A tryptophan set among lysines and arginines marks the binding site on heat shock protein 15 from Gammaproteobacteria, the target of this 77-residue minibinder. Every structure and binding effect described here is computed rather than measured.

Target sequence: MNEVRLDKWLWAARFFKTRSLAQAAVKGGKVVLNGQRKPKPSKTVAQGDELIITQAHRKVTVSVQALSDKRGNAEMAQTLYSLKDEQLNQKAPPPGMALAGHREKGKGRPTKKERRELERFKA

Starting binder: EEEEELTEEQRARNRRIRRMMRRIDRKLLRIMDKYAKKFDKGEDLPPRDQRRFDRYIDMGNWLALYMFDDDDDDDDQ

Co-folded model of the target and the binder:
């Protein structure tokens, strides 16, 4: 495997939960490939490419370490890239979603308490 | 016996979030289909649809953050 579609790789690396969300994120300008803003989702990535990815909770700069067209677990996904930089998002979630998802450093998932507050908020 | 398996309540929450995610995915797909030519040309969407598109992306990303980790999940077909 010498290349993978950008949107599929982003999904495989677990930066976006679904293929549609990954595709929309690329089209919506949430992903910069080697300095190119808004690359087409059909654009491919190769080992050594650099991505700047804007997620809900952070903006990260990563280097592609490996290619995959399948979404494995979180541990396998982390092997696909090298984290070069991370800026935590300090903005509140969209209206209708509480700050229950605002996380302490070192936590990848909300706690059960945070999820309960999110549940109240989402009615 | 200390399994990392999700409880029934946690699985139920994941199912609700996945349902919401599927609705958001459908809305995103409709916008991407409606404006496929504008996206191909790098043109902006009309302002209201651009805001909706951006909002759906943000909502989808926030929802995905709050799912309990399970062995996924993925709908790649």
């Amino acid at each position: 495997m010498n290349e993978v579609r950008l949107d599929k790789w982003l999904w495989a690396a677990r930066f976006f939960k679904t293929r549609s969300l990954a595709q929309a994120a690329v089209k919506g300008g949430k992903v910069v490939l080697n300095g190119q803003r808004k690359p087409k989702p059909s654009k491919t990535v190769a080992q050594g490419d650099e991505l700047i990815i804007t997620q809900a909770h952070r903006k990260v700069t990563v280097s592609v370490q490996a290619l995959s067209d399948k979404r494995g677990n979180a541990e396998m996904a982390q092997t696909l890239y090298s984290l070069k930089d991370e800026q935590l998002n300090q903005k509140a979630p969209p209206p209708g979603m509480a700050l229950a998802g605002h996380r302490e450093k070192g936590k990848g998932r909300p706690t059960k308490k945070e999820r309960r507050e999110l549940e109240r908020f989402k009615a | 016996e200390e399994e990392e398996e999700l409880t029934e309540e946690q699985r139920a929450r994941n199912r609700r979030i996945r349902r919401m995610m599927r609705r958001i995915d459908r809305k995103l797909l409709r916008i991407m289909d409606k404006y496929a030519k504008k996206f191909d040309k790098g043109e902006d969407l009309p302002p209201r649809d651009q805001r909706r598109f951006d909002r759906y992306i943000d909502m989808g990303n926030w929802l995905a953050l709050y799912m309990f980790d399970d062995d996924d999940d993925d709908d790649d077909q």

Mutations are always in the binder. Each round modifies the reference, meaning the best design so far, and is compared with it.

## Round 1: L29R

Is the L29R version a better binder than the starting reference?

Prediction: No, they are modelled as on par. In helix 1, arginine hydrogen-bonds to target S20 where leucine rested against it, apparently an even trade.

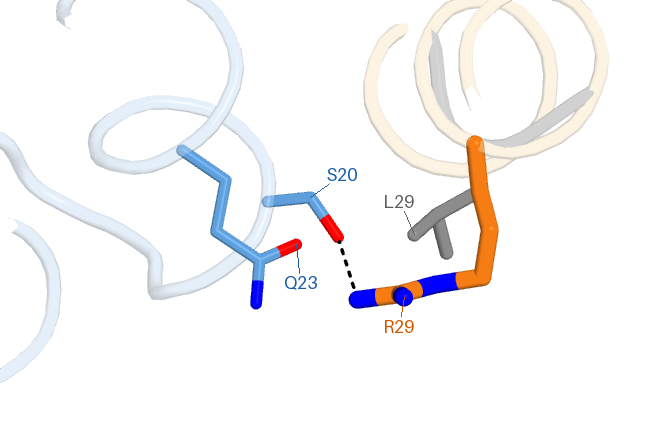
L29R near target S20 and Q23, with the old side chain gray, the new one orange and target residues blue. Here and below, any dashes link polar atoms that lie close in one sampled model; a bond that most other predictions lack is treated as absent in the text.

## Round 2: D40E

What does D40E do to the strength of the complex?

Prediction: Nothing notable is expected. This helix 1 position keeps its charge and stays peripheral, grazing target P41 instead of K40.

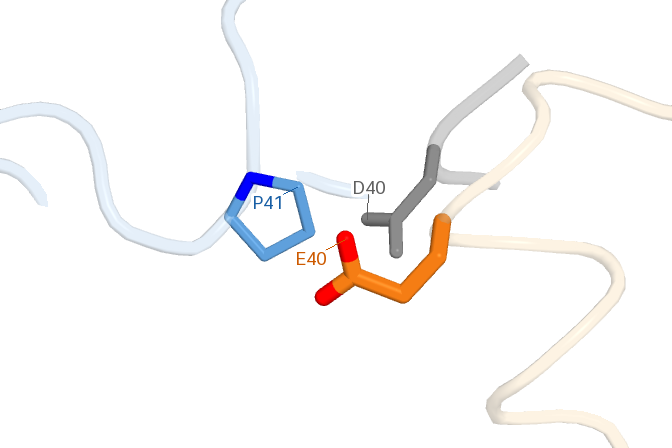
D40E beside target P41.

## Round 3: F53L + I57M + W62N

How does F53L + I57M + W62N affect binding strength?

Prediction: Computed strength decreases. In helix 2, leucine loses phenylalanine's packing against target A24 and K27, while methionine retains isoleucine's contacts. Asparagine only brushes target A56, whereas tryptophan also covered P93, P94 and M97. The pose shifts, and lost aromatic surface is the likely cost.

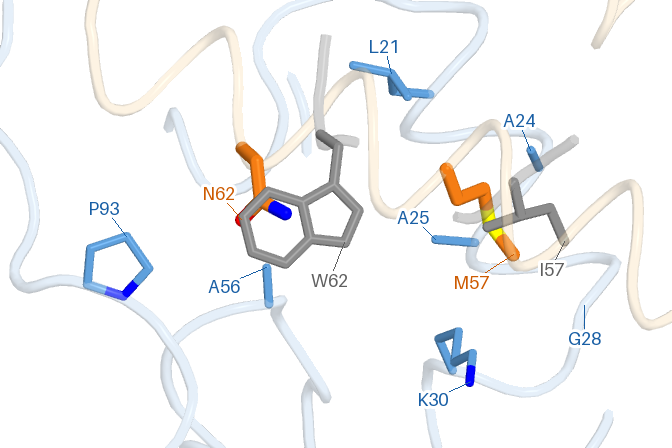
I57M and W62N with target A24, K30, A56 and P93.

## Round 4: D58I + L63Y + D74Y

Will D58I + L63Y + D74Y let the binder engage more strongly?

Prediction: No, about as strongly in the model. The aspartates' salt bridges to target K30 and R71 disappear. In a shifted pose, binder I58 meets target P94 and binder Y63 hydrogen-bonds to the target's A98 backbone, perhaps compensating.

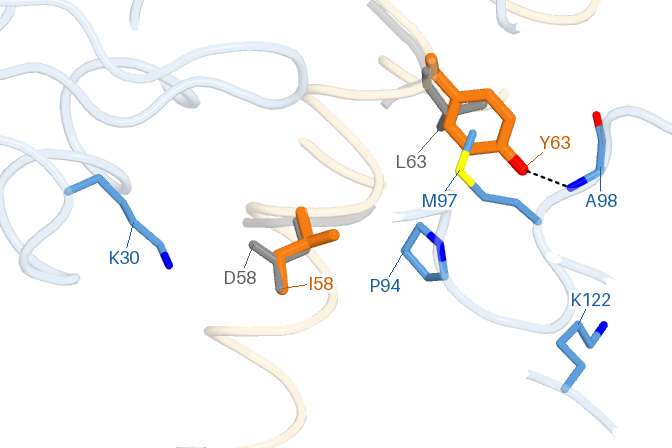
D58I and L63Y with target K30, P94, M97 and A98.

## Round 5: L29R + D54M + D72E

Does L29R + D54M + D72E make a better binder?

Prediction: Yes, it is predicted to be better and becomes the reference. The pose shifts, and helix 2 position 54, previously without a steady partner, lies against target G28. Arginine again bonds to target S20, while loop position 72 loses its faint contacts. Since L29R alone is neutral, methionine covering the glycine is a plausible explanation, though it is never tested alone.

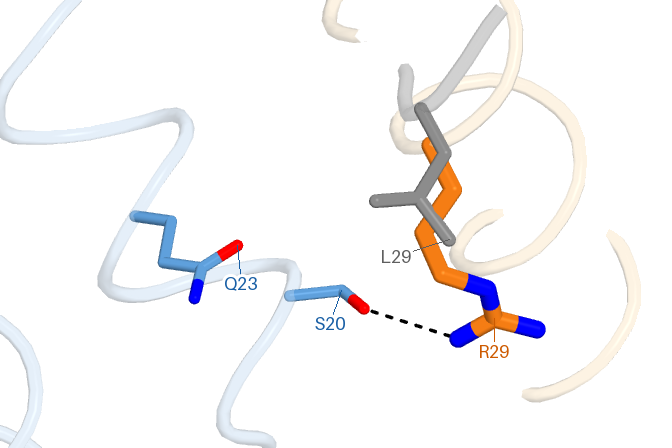
L29R with target S20 and Q23.

## Round 6: M20Y + F39Q + N61R

What happens to the complex with M20Y + F39Q + N61R?

Prediction: It is expected to weaken greatly. In helix 1, M20Y gives up target L99 and A100, and F39Q nearly releases target K27. The new arginine brings positive charge near target K30, whose salt bridge to binder D58 is lost as the pose shifts. Repulsion and lost packing may both contribute.

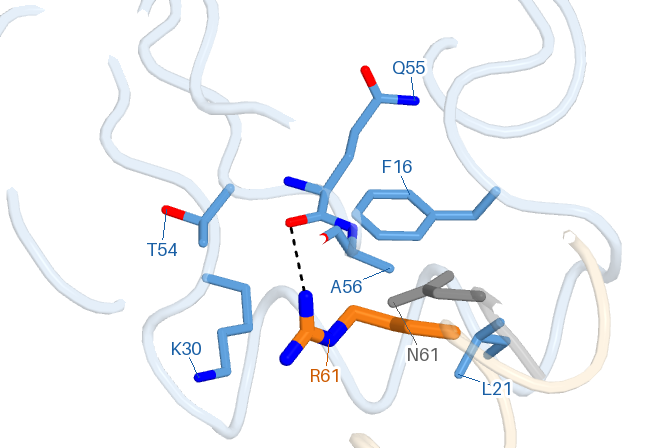
N61R among target F16, L21, K30, Q55 and A56.

## Round 7: N61M + L65V + D73V

What is the impact of N61M + L65V + D73V on binding?

Prediction: Modelled strength is essentially unaffected. Methionine reaches target F16, L21, Q55 and A56, as arginine did, but without the charge. Binder V65 keeps leucine's contact with target H57, and position 73 has no steady partner before or after.

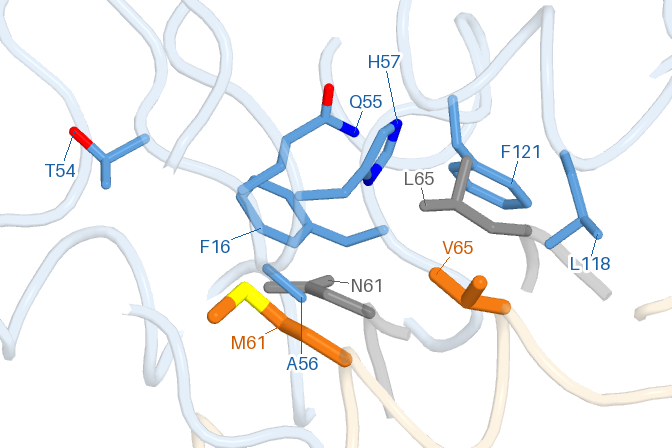
N61M and L65V with target F16, Q55, A56 and H57.

## Round 8: K41S

Will K41S give the binder a stronger hold?

Prediction: No, the computed hold is similar. Neither side chain at this helix 1 position steadily touches the target.

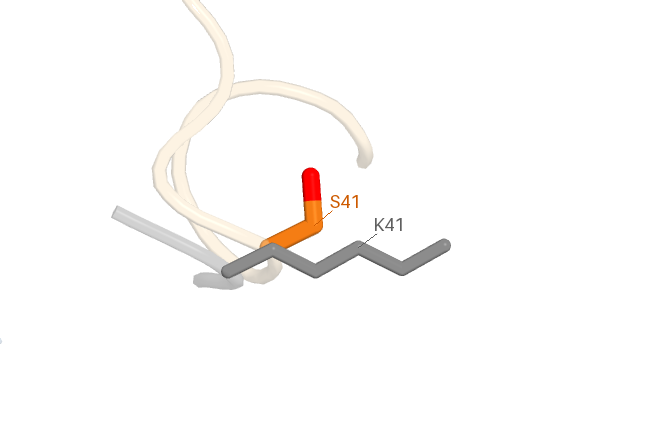
K41S, with no target residue close enough to draw.

## Round 9: D25N

Is the D25N version a better binder than the reference?

Prediction: Yes, it is modelled as better and becomes the reference. In helix 1, asparagine keeps the hydrogen bond to target T18 and the contact with S20 while shedding a charge. In the binder's tail, D69 gains a salt bridge to target R14 and D73 engages target W11, so the benefit may be indirect.

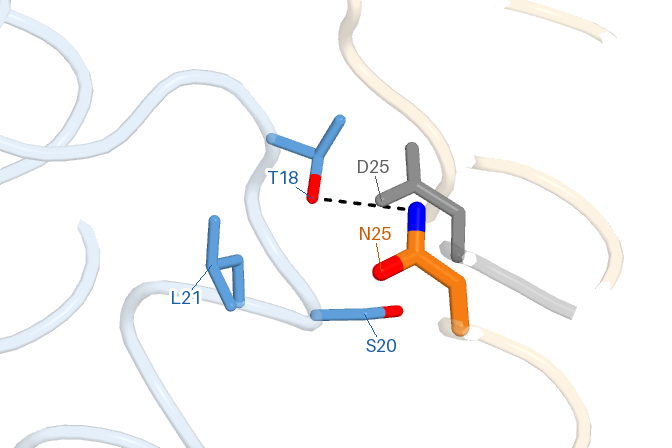
D25N with target T18, S20 and L21.

## Round 10: D44E + D58Y + G60L

What does D44E + D58Y + G60L do to the complex?

Prediction: It weakens the modelled complex greatly. Replacing the aspartates removes salt bridges to target K38 and K30. Leucine adds bulk against target L21, and binder N25 loses its bond to target T18. Round 4 tolerates losing the K30 bridge, so that loss alone seems an insufficient explanation.

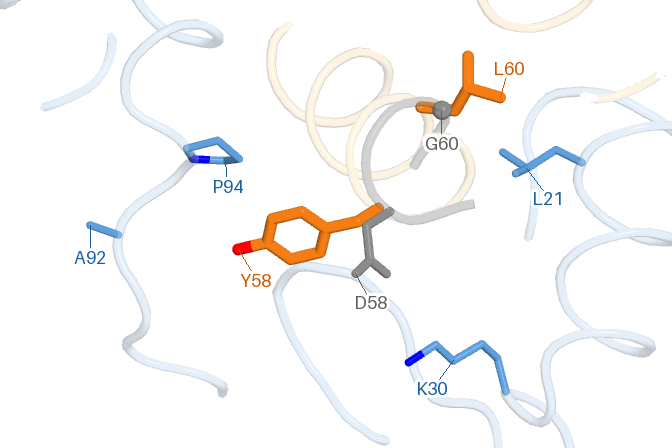
D58Y and G60L with target L21, K30 and P94.

## Round 11: D40E + A64P + F68Q

How does binding strength respond to D40E + A64P + F68Q?

Prediction: It is expected to decrease. Glutamate gains a backbone hydrogen bond with target K40, and position 68 still lacks a steady partner. Proline keeps alanine's contact with target K17 but may strain helix 2. The tail's lost links from D69 to target R14 and from D73 to target W11 may also matter.

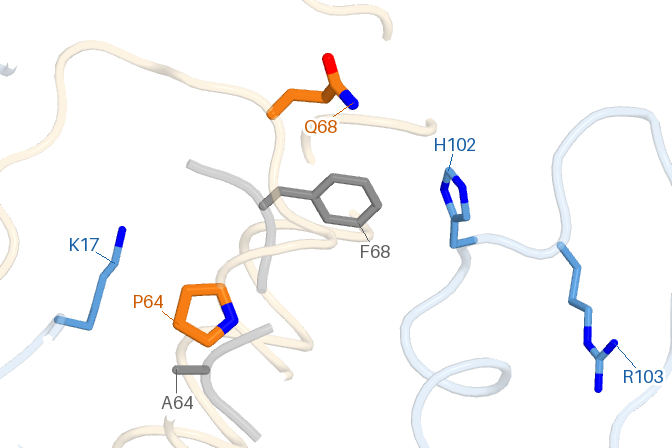
A64P and F68Q with target K17, H102 and R103.

## Round 12: R13L + D44E + D76N

Will R13L + D44E + D76N tighten the binder's grip?

Prediction: No, the computed grip loosens. R13L removes hydrogen bonds to the target backbone at A100 and G101, D44E again loses target K38, and D76N gives up bonds to target R19 and S20. The pose shifts, and the cost cannot be assigned to any single mutation.

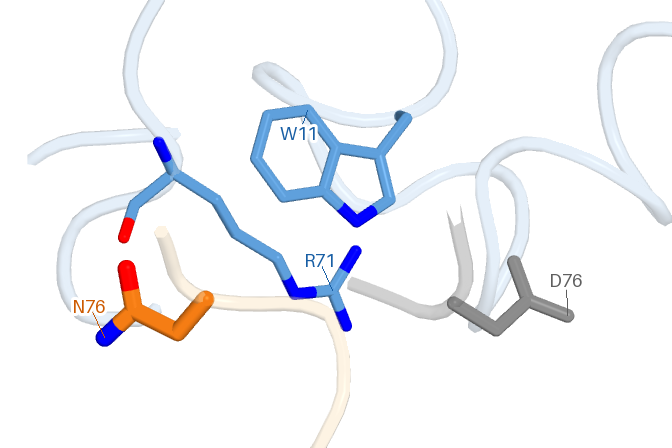
D76N with target W11 and R71.

## Round 13: D73I

Does D73I yield a better binder?

Prediction: No, a poorer one is expected. In this reference, the tail aspartate lies against target W11 and R71, with a backbone hydrogen bond to W11. Isoleucine settles against target K17 and T18 instead, and binder D69 loses target R14. An acid probably suits these basic surroundings better once the tail is engaged here, which could explain why round 7 tolerates valine.

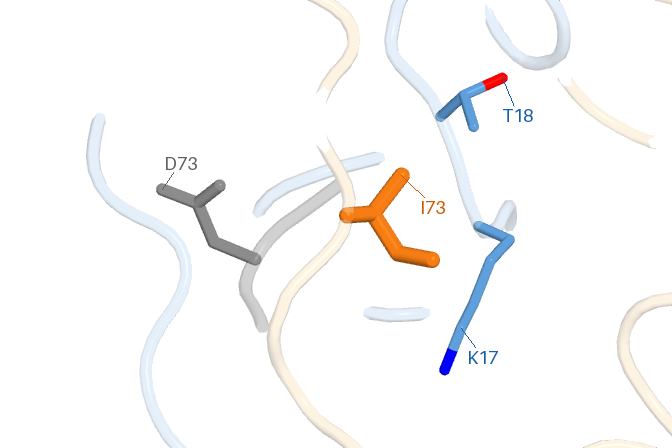
D73I with target K17 and T18.

## Round 14: R13T + G42D + I57F

What does R13T + G42D + I57F do to the strength of the complex?

Prediction: Nothing notable in the model. Threonine loses arginine's bonds to the target backbone, while phenylalanine adds target F16 to isoleucine's contacts. Binder D42 takes over from D44 in bridging to target K38. Gains and losses may cancel.

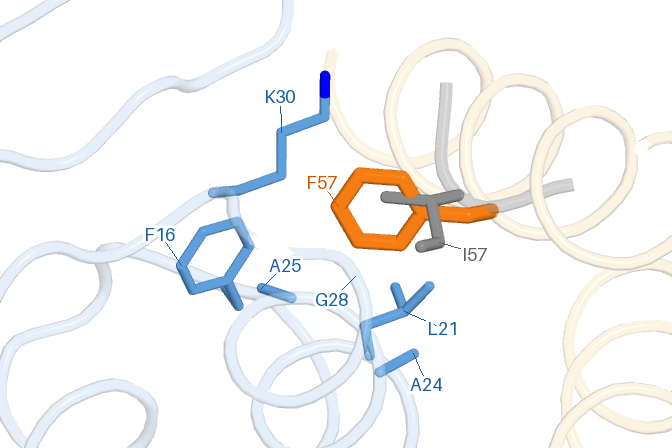
I57F with target F16, A24, A25 and K30.

## Round 15: L28K

What impact does L28K have on binding strength?

Prediction: Computed strength falls sharply. Lysine still touches target A24 from helix 1, but placing a charge against this nonpolar surface is probably costly. Binder N25 also loses its hydrogen bond to target T18.

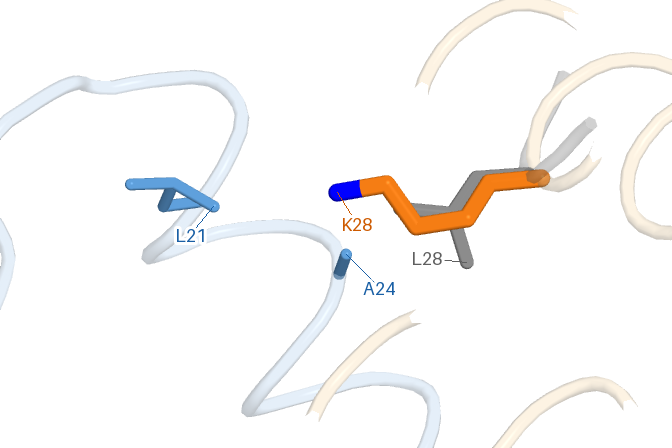
L28K with target L21 and A24.

## Round 16: F68I

Will F68I let the binder engage more strongly?

Prediction: No, less strongly in the model. Neither loop residue has a steady target partner, so direct contacts do not explain this. Binder D73 loses target W11 and R71, suggesting a repositioned tail.

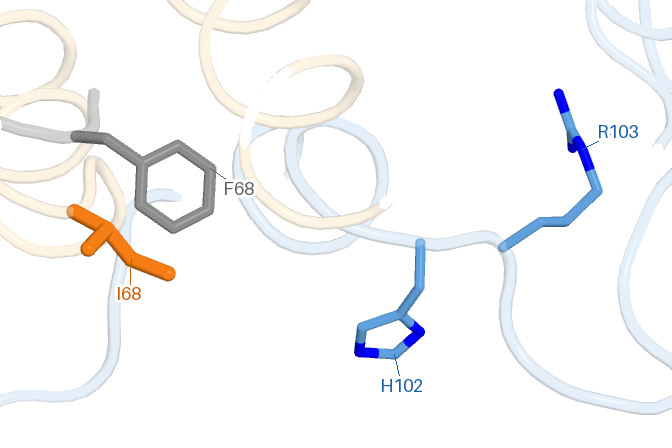
F68I with target H102 and R103.

## What this target wants

The best design carries D25N + L29R + D54M + D72E, from rounds 5 and 9, and is predicted to bind far better than the start.

Final binder: EEEEELTEEQRARNRRIRRMMRRINRKLRRIMDKYAKKFDKGEDLPPRDQRRFMRYIDMGNWLALYMFDDDEDDDDQ

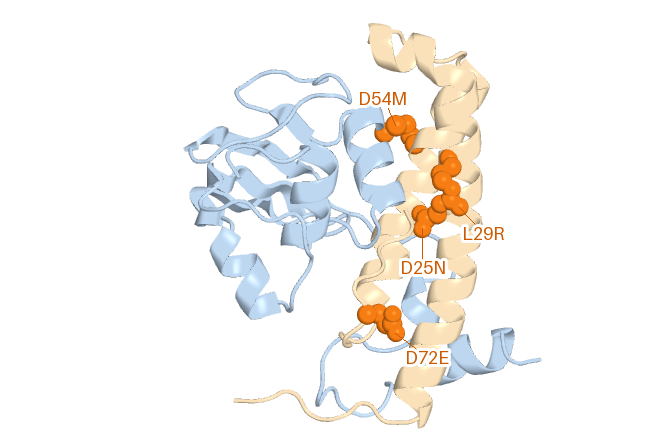
The final complex, with the target pale blue, the binder pale orange and side chains that differ from the start as orange spheres.

The predictions favor a nonpolar center, with binder L28, M32, F39, F53, M54 and I57 covering the target helix around A24, K27 and G28. They also favor a large aromatic at binder position 62, spanning target A56, P93, P94 and M97.

Around that center, they favor asparagine at binder position 25 facing target T18, a loop aspartate at 44 or 42 for target K38, and an acidic tail along target W11, R14, K17 and R19. Keeping binder D73 and F68 appears to help seat that tail.

The clearest change to avoid is lysine at binder position 28. Arginine at 61, leucine at 60, proline at 64 and glutamate at 44 also look unfavorable, though each is tested only alongside other mutations.